The target is a HicB-like antitoxin domain-containing protein from a toxin-antitoxin system of Paenibacillaceae, and the sequence used may represent a single domain. Its binding site combines a helical surface, where charged side chains surround a leucine and a methionine, with neighbouring strands and loops. A 92-residue minibinder faces this site with three strands.

Target sequence: MSKMKFTVMIEEDKAEGDFTAYIPAIRLGARGETLEEVRKNAIDLLEMEIESAMKRGQKLPVDCALLETIEITLPVKN

Starting binder sequence: SLKGKDVDVAARANKFENKKGEPTISLMVALRDEEGDPAVFFGSYPYTDDKKERLKIAKAFAAAVVAKYGDLVDFDEVNKTVAEALKELDNQ

Each step edits the running best and is ranked against it. All structures and effects on binding are computed estimates, with no experimental test behind them.

## Step 1: R12→K and R32→L

With R12→K and R32→L, the design ranks level with the start, and neither edit is kept. On the binder's first strand, R12 forms salt bridges with target D44, E47 and E51. Lysine preserves the packing against target D44 and M48 but loses those bridges and sits near the like charge of target K40. On the second strand, L32 trades a salt bridge with target E49 for packing against M48, E49 and S52, which may offset the lost charge pairing.

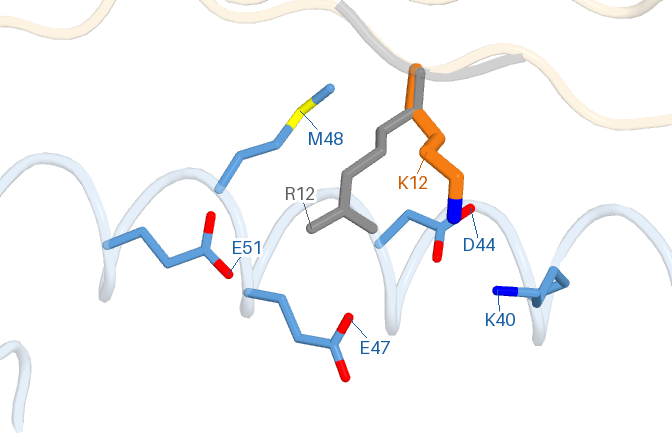
R12→K beside target K40, D44, E47, M48 and E51, with the old side chain gray, the new one orange and target residues blue. The close-ups each come from a single predicted structure, whose polar contacts are dashed; the description keeps to bonds found in a majority of the models.

## Step 2: N14→W and A30→M

The pair N14→W and A30→M ranks lower and is discarded. Binder N14, on the first strand, lies against target K40 and hydrogen-bonds to D44, while binder A30, on the second, only grazes target M48 and E49. The variant cannot be placed reliably on the target, so its contacts are unknown. Tryptophan may be too bulky for its polar surroundings, but the two edits cannot be separated.

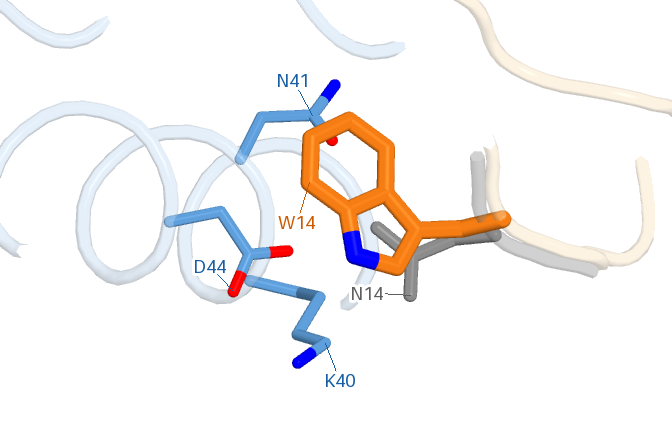
N14→W with target K40, N41 and D44.

## Step 3: N14→D, R32→Q and E34→D

Combining N14→D, R32→Q and E34→D gives a design that ranks far lower, so the start stands. No dependable bound arrangement emerges, leaving only the old contacts as a guide. Aspartate at binder position 14 would put a negative charge beside target D44, and glutamine at 32 cannot retain the salt bridge with target E49. Both plausibly suit this acidic helix poorly. Binder E34, in a loop, has only marginal contact with target R56 and Q58 beforehand.

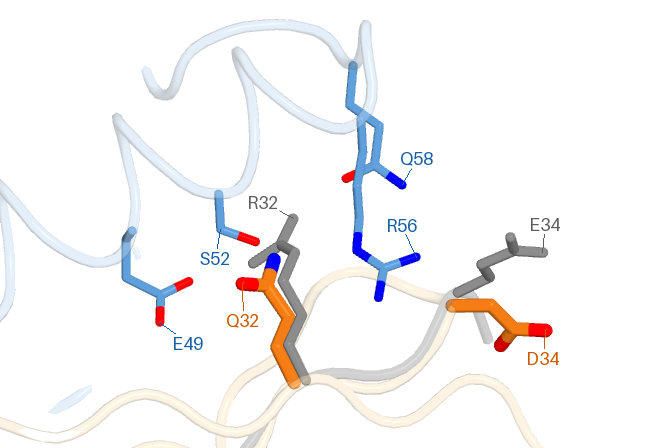
R32→Q and E34→D, with the variant laid onto the earlier design's pose, near target E49, S52, R56 and Q58.

## Step 4: R32→H and A39→I

R32→H and A39→I leave the ranking essentially unchanged and are not carried forward. Histidine replaces the salt bridge to target E49 with a hydrogen bond and rests against E49 and S52, suggesting that a full positive charge is dispensable here. Binder position 39, on the third strand, makes no consistent target contact as either alanine or isoleucine.

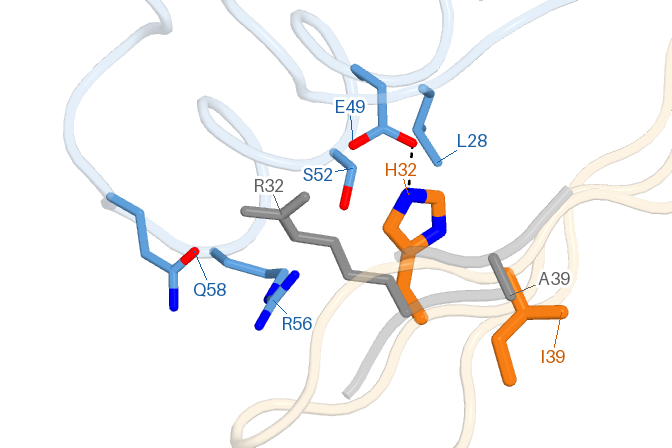
R32→H and A39→I with target L28, E49, S52, R56 and Q58.

## Step 5: A10→L, N14→R and A30→L

The design carrying A10→L, N14→R and A30→L ranks far higher and becomes the running best. The binder's two alanines, on the first and second strands, scarcely reach target M48. Both leucines pack against it, and L30 also meets target E49. Binder R14 turns the hydrogen bond with target D44 into a salt bridge, although R12 loses its bridge to target E51. Better enclosure of the methionine and charge pairing with the aspartate are both likely contributors, but neither is tested alone.

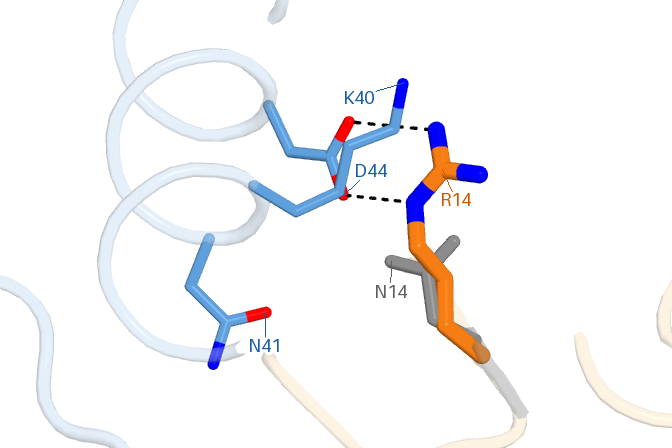
N14→R beside target K40, N41 and D44.

## Step 6: D8→E and F42→Q

Adding D8→E and F42→Q moves the design higher, and both edits are kept. On the first strand, E8 retains the aspartate's hydrogen bond to target S52 and salt bridge with R56. On the third, F42 packs against target A30 and N41, whereas glutamine lies against target A30 and R31 and hydrogen-bonds to the R31 backbone. An amide can satisfy exposed strand backbone as a phenyl ring cannot. This may explain the gain, though the edits come together and salt bridges also rearrange elsewhere.

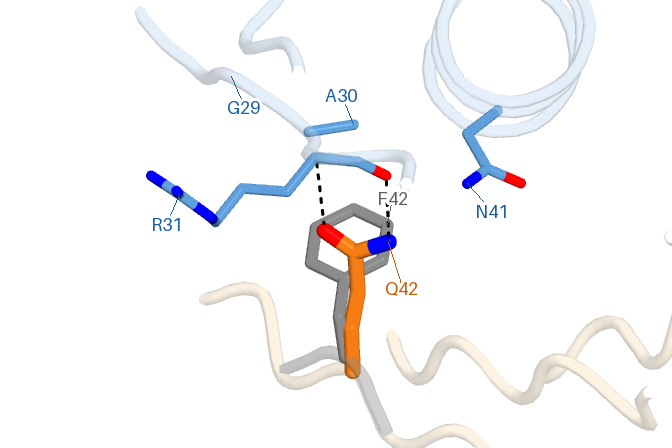
F42→Q with target G29, A30, R31 and N41.

## Step 7: P38→L

P38→L ranks about the same as the running best, so proline stays. At this third-strand position, proline touches target L28, and leucine extends to I26 and E49 as well. Meanwhile binder L10 loses contact with target S52, and binder M28 with target M48. The larger side chain appears to redistribute packing without a net benefit.

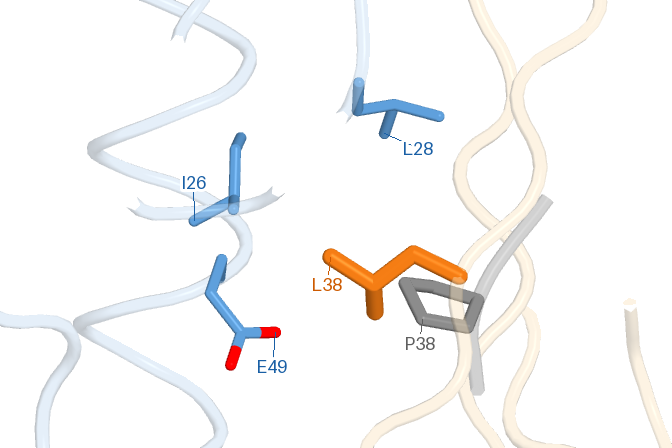
P38→L near target I26, L28 and E49.

## Step 8: D6→S, K19→R and V40→L

Together, D6→S, K19→R and V40→L make no clear difference to the ranking and are dropped. In the binder's loops, S6 loses a backbone hydrogen bond to target R56, while R19 keeps the bond to the target G17 backbone and adds a salt bridge and a backbone hydrogen bond with E33. On the third strand, L40 stays against target L45 but exchanges L28 for target A30. Gains and losses may cancel.

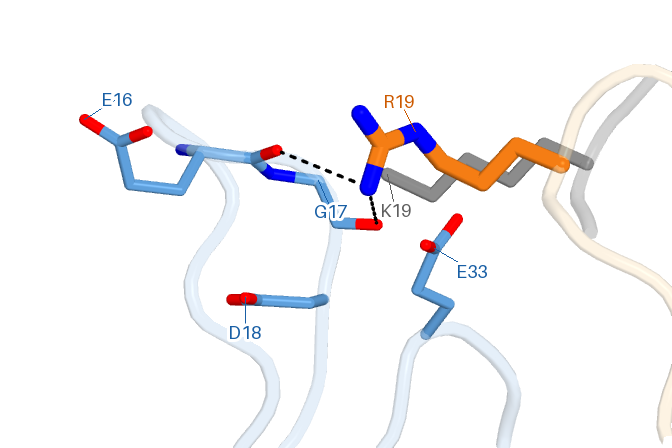
K19→R with target E16, G17, D18 and E33.

## Step 9: L10→F

The single edit L10→F ranks lower, and leucine is retained. Both side chains pack against target M48 and S52, so the contacts do not explain the drop. One possibility is that a branched aliphatic group fits this part of the helix better than a flat, rigid ring.

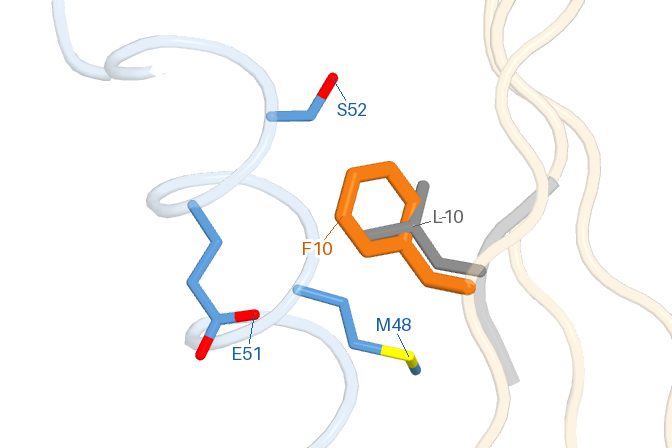
L10→F beside target M48, E51 and S52.

## Step 10: F16→K

With F16→K, the design ranks lower and is set aside. On the binder's first strand, F16 lies against target E37 and K40, whose side chains offer nonpolar carbon beneath their charged tips. Lysine gives up this packing for a hydrogen bond to target N41 and a salt bridge with D44. These polar contacts, which must compete with water, apparently fail to replace what the ring provides.

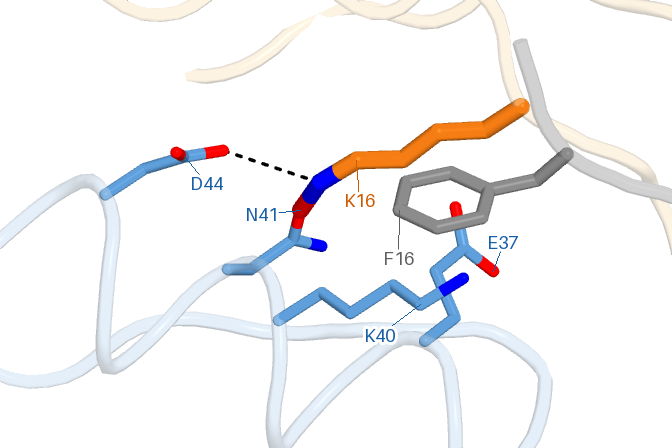
F16→K with target E37, K40, N41 and D44.

## Step 11: D6→Q, R32→E and D33→L

A variant with D6→Q, R32→E and D33→L ranks on a par with the running best and is not adopted. Binder position 32 sits between opposite charges on the target. Arginine pairs with E49 while lying near R56, and glutamate pairs with R56 while lying near E49. Both hydrogen-bond to target S52, so the reversal may simply exchange one compromise for another. Binder Q6 loses the backbone bond to target R56, and L33 has no stable contact where aspartate had only a faint one.

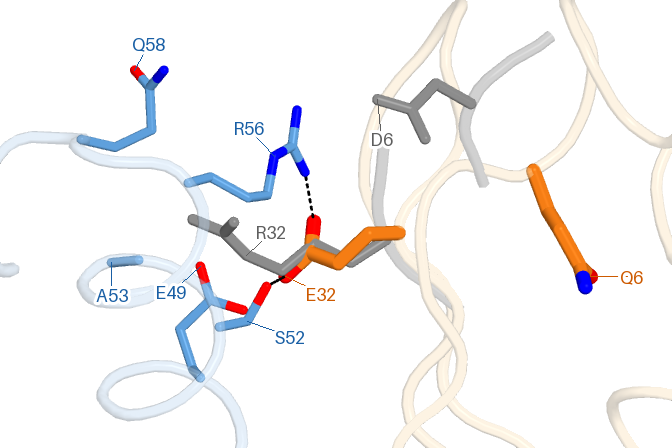
R32→E and D6→Q with target E49, S52, A53, R56 and Q58.

## Step 12: E8→Y

The ranking holds steady after E8→Y, and the edit is not kept. Glutamate's hydrogen bond to target S52 and salt bridge with R56 give way to tyrosine packing against target K55 and R56. A ring lying along these long side chains seems to serve about as well as the polar contacts.

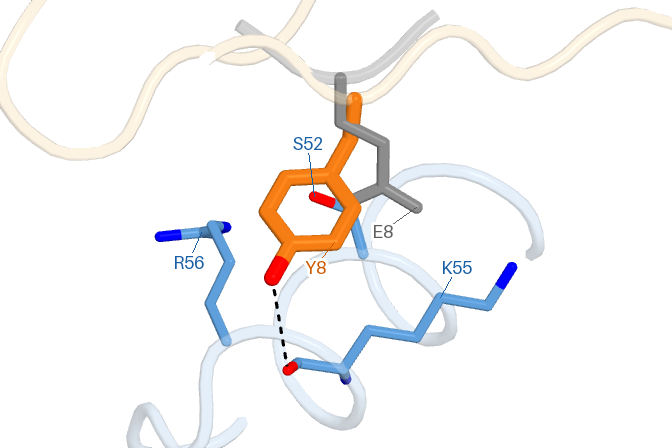
E8→Y near target S52, K55 and R56.

## Step 13: E8→Q

E8→Q also ranks level, leaving glutamate in place. Glutamine cannot form the salt bridge, but it hydrogen-bonds to and packs against target S52 and R56. Taken with the tyrosine result, this suggests that binder position 8 does not need a negative charge.

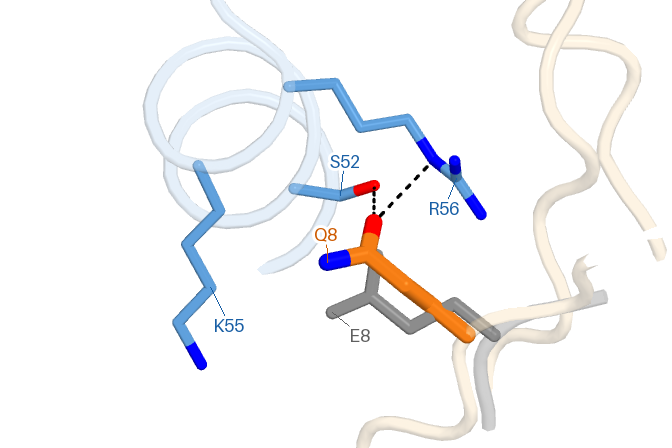
E8→Q near target S52, K55 and R56.

## Step 14: D6→P

With D6→P, the design ranks higher and takes over as the running best. The binder loop loses its backbone hydrogen bond to target R56, and proline makes no lasting target contact, so direct contacts do not account for the gain. Elsewhere, binder R14 gains packing against target D44, and binder R32 against target R56. Proline may help by restricting the loop ahead of the first strand. Serine and glutamine lack that rigidity and bring no evident gain here, though each is tested alongside other edits.

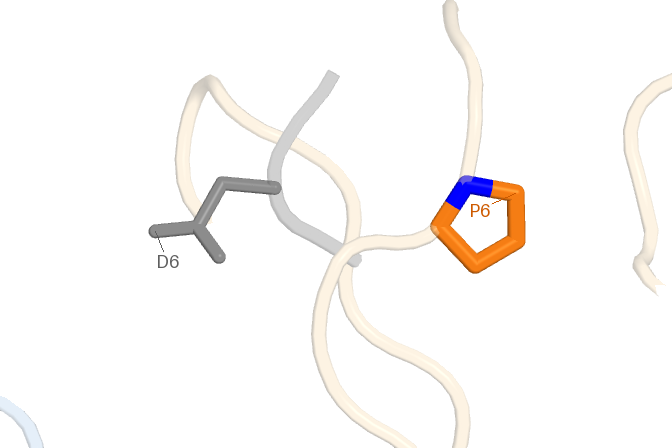
D6→P, with the old binder laid onto the new pose and no target residue close enough to be drawn.

## Step 15: E8→Y, R12→Y and P38→I

The combination of E8→Y, R12→Y and P38→I ranks far lower and is rejected. Its position on the target is too uncertain to assign contacts. In the running best, binder E8 meets target S52, P38 touches target L28, and R12 lies across target D44 and M48 while pairing with E51. Since Y8 and L38 are each tolerated in an earlier background, losing the flexible, positive R12 is a plausible cause. Isoleucine or the combination itself could also be responsible.

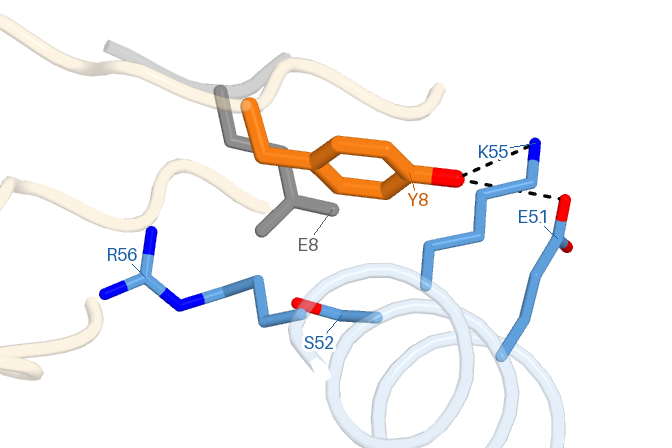
E8→Y with target E51, S52, K55 and R56.

## Step 16: F16→L

F16→L ranks lower, so phenylalanine remains. Leucine still packs against target E37 and K40, but binder R14 and M28 both lose their packing against target D44. With lysine also ranking lower here, the likely preference is for a broad aromatic surface, which hydrophobicity alone does not reproduce.

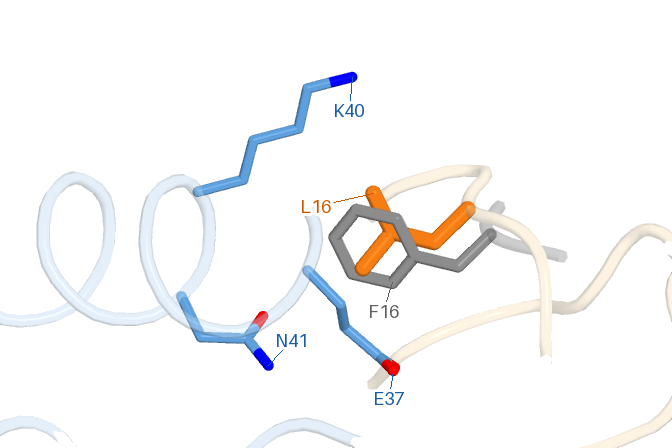
F16→L beside target E37, K40 and N41.

## The final design and the target's preferences

The best design overall comes from step 14. It carries D6→P, D8→E, A10→L, N14→R, A30→L and F42→Q, ranks far higher than the start, and has a confidently predicted interface.

Final binder sequence: SLKGKPVEVLARARKFENKKGEPTISLMVLLRDEEGDPAVFQGSYPYTDDKKERLKIAKAFAAAVVAKYGDLVDFDEVNKTVAEALKELDNQ

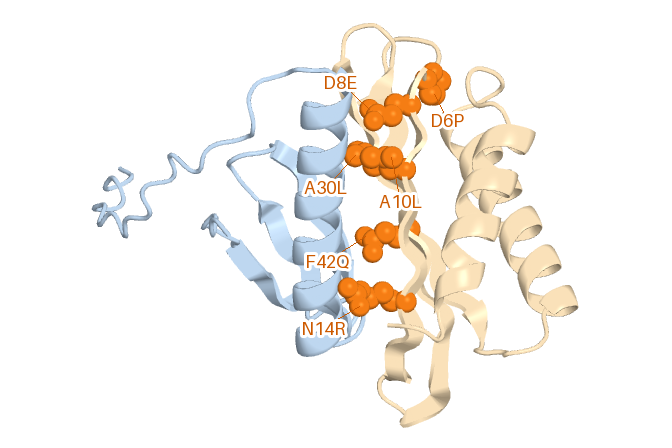
The whole final complex, with the target pale blue, the binder pale orange and the side chains that differ from the start as orange spheres.

The predictions favor a binder that covers target L45 and M48 with aliphatic side chains. Binder L10, M28 and L30 surround the methionine, while V40 and P38 extend the nonpolar surface from target L45 to L28. Beside this patch, the favored design has arginines at binder positions 12 and 14 facing target E51 and D44, and phenylalanine at 16 against target E37 and K40. At the edges, binder Q42 and K19 hydrogen-bond to the target backbone at R31 and G17, and proline is preferred at binder loop position 6. Several of these choices are supported only in combination.

Binder positions 8 and 32 accept varied chemistry, and extra reach at 19 or 38 brings no clear predicted benefit. The predictions disfavor phenylalanine at 10 and lysine or leucine at 16. Less certainly, because the evidence comes from grouped edits, they also argue against tryptophan or aspartate at 14 and tyrosine at 12, where the binder faces the acidic side of the target helix.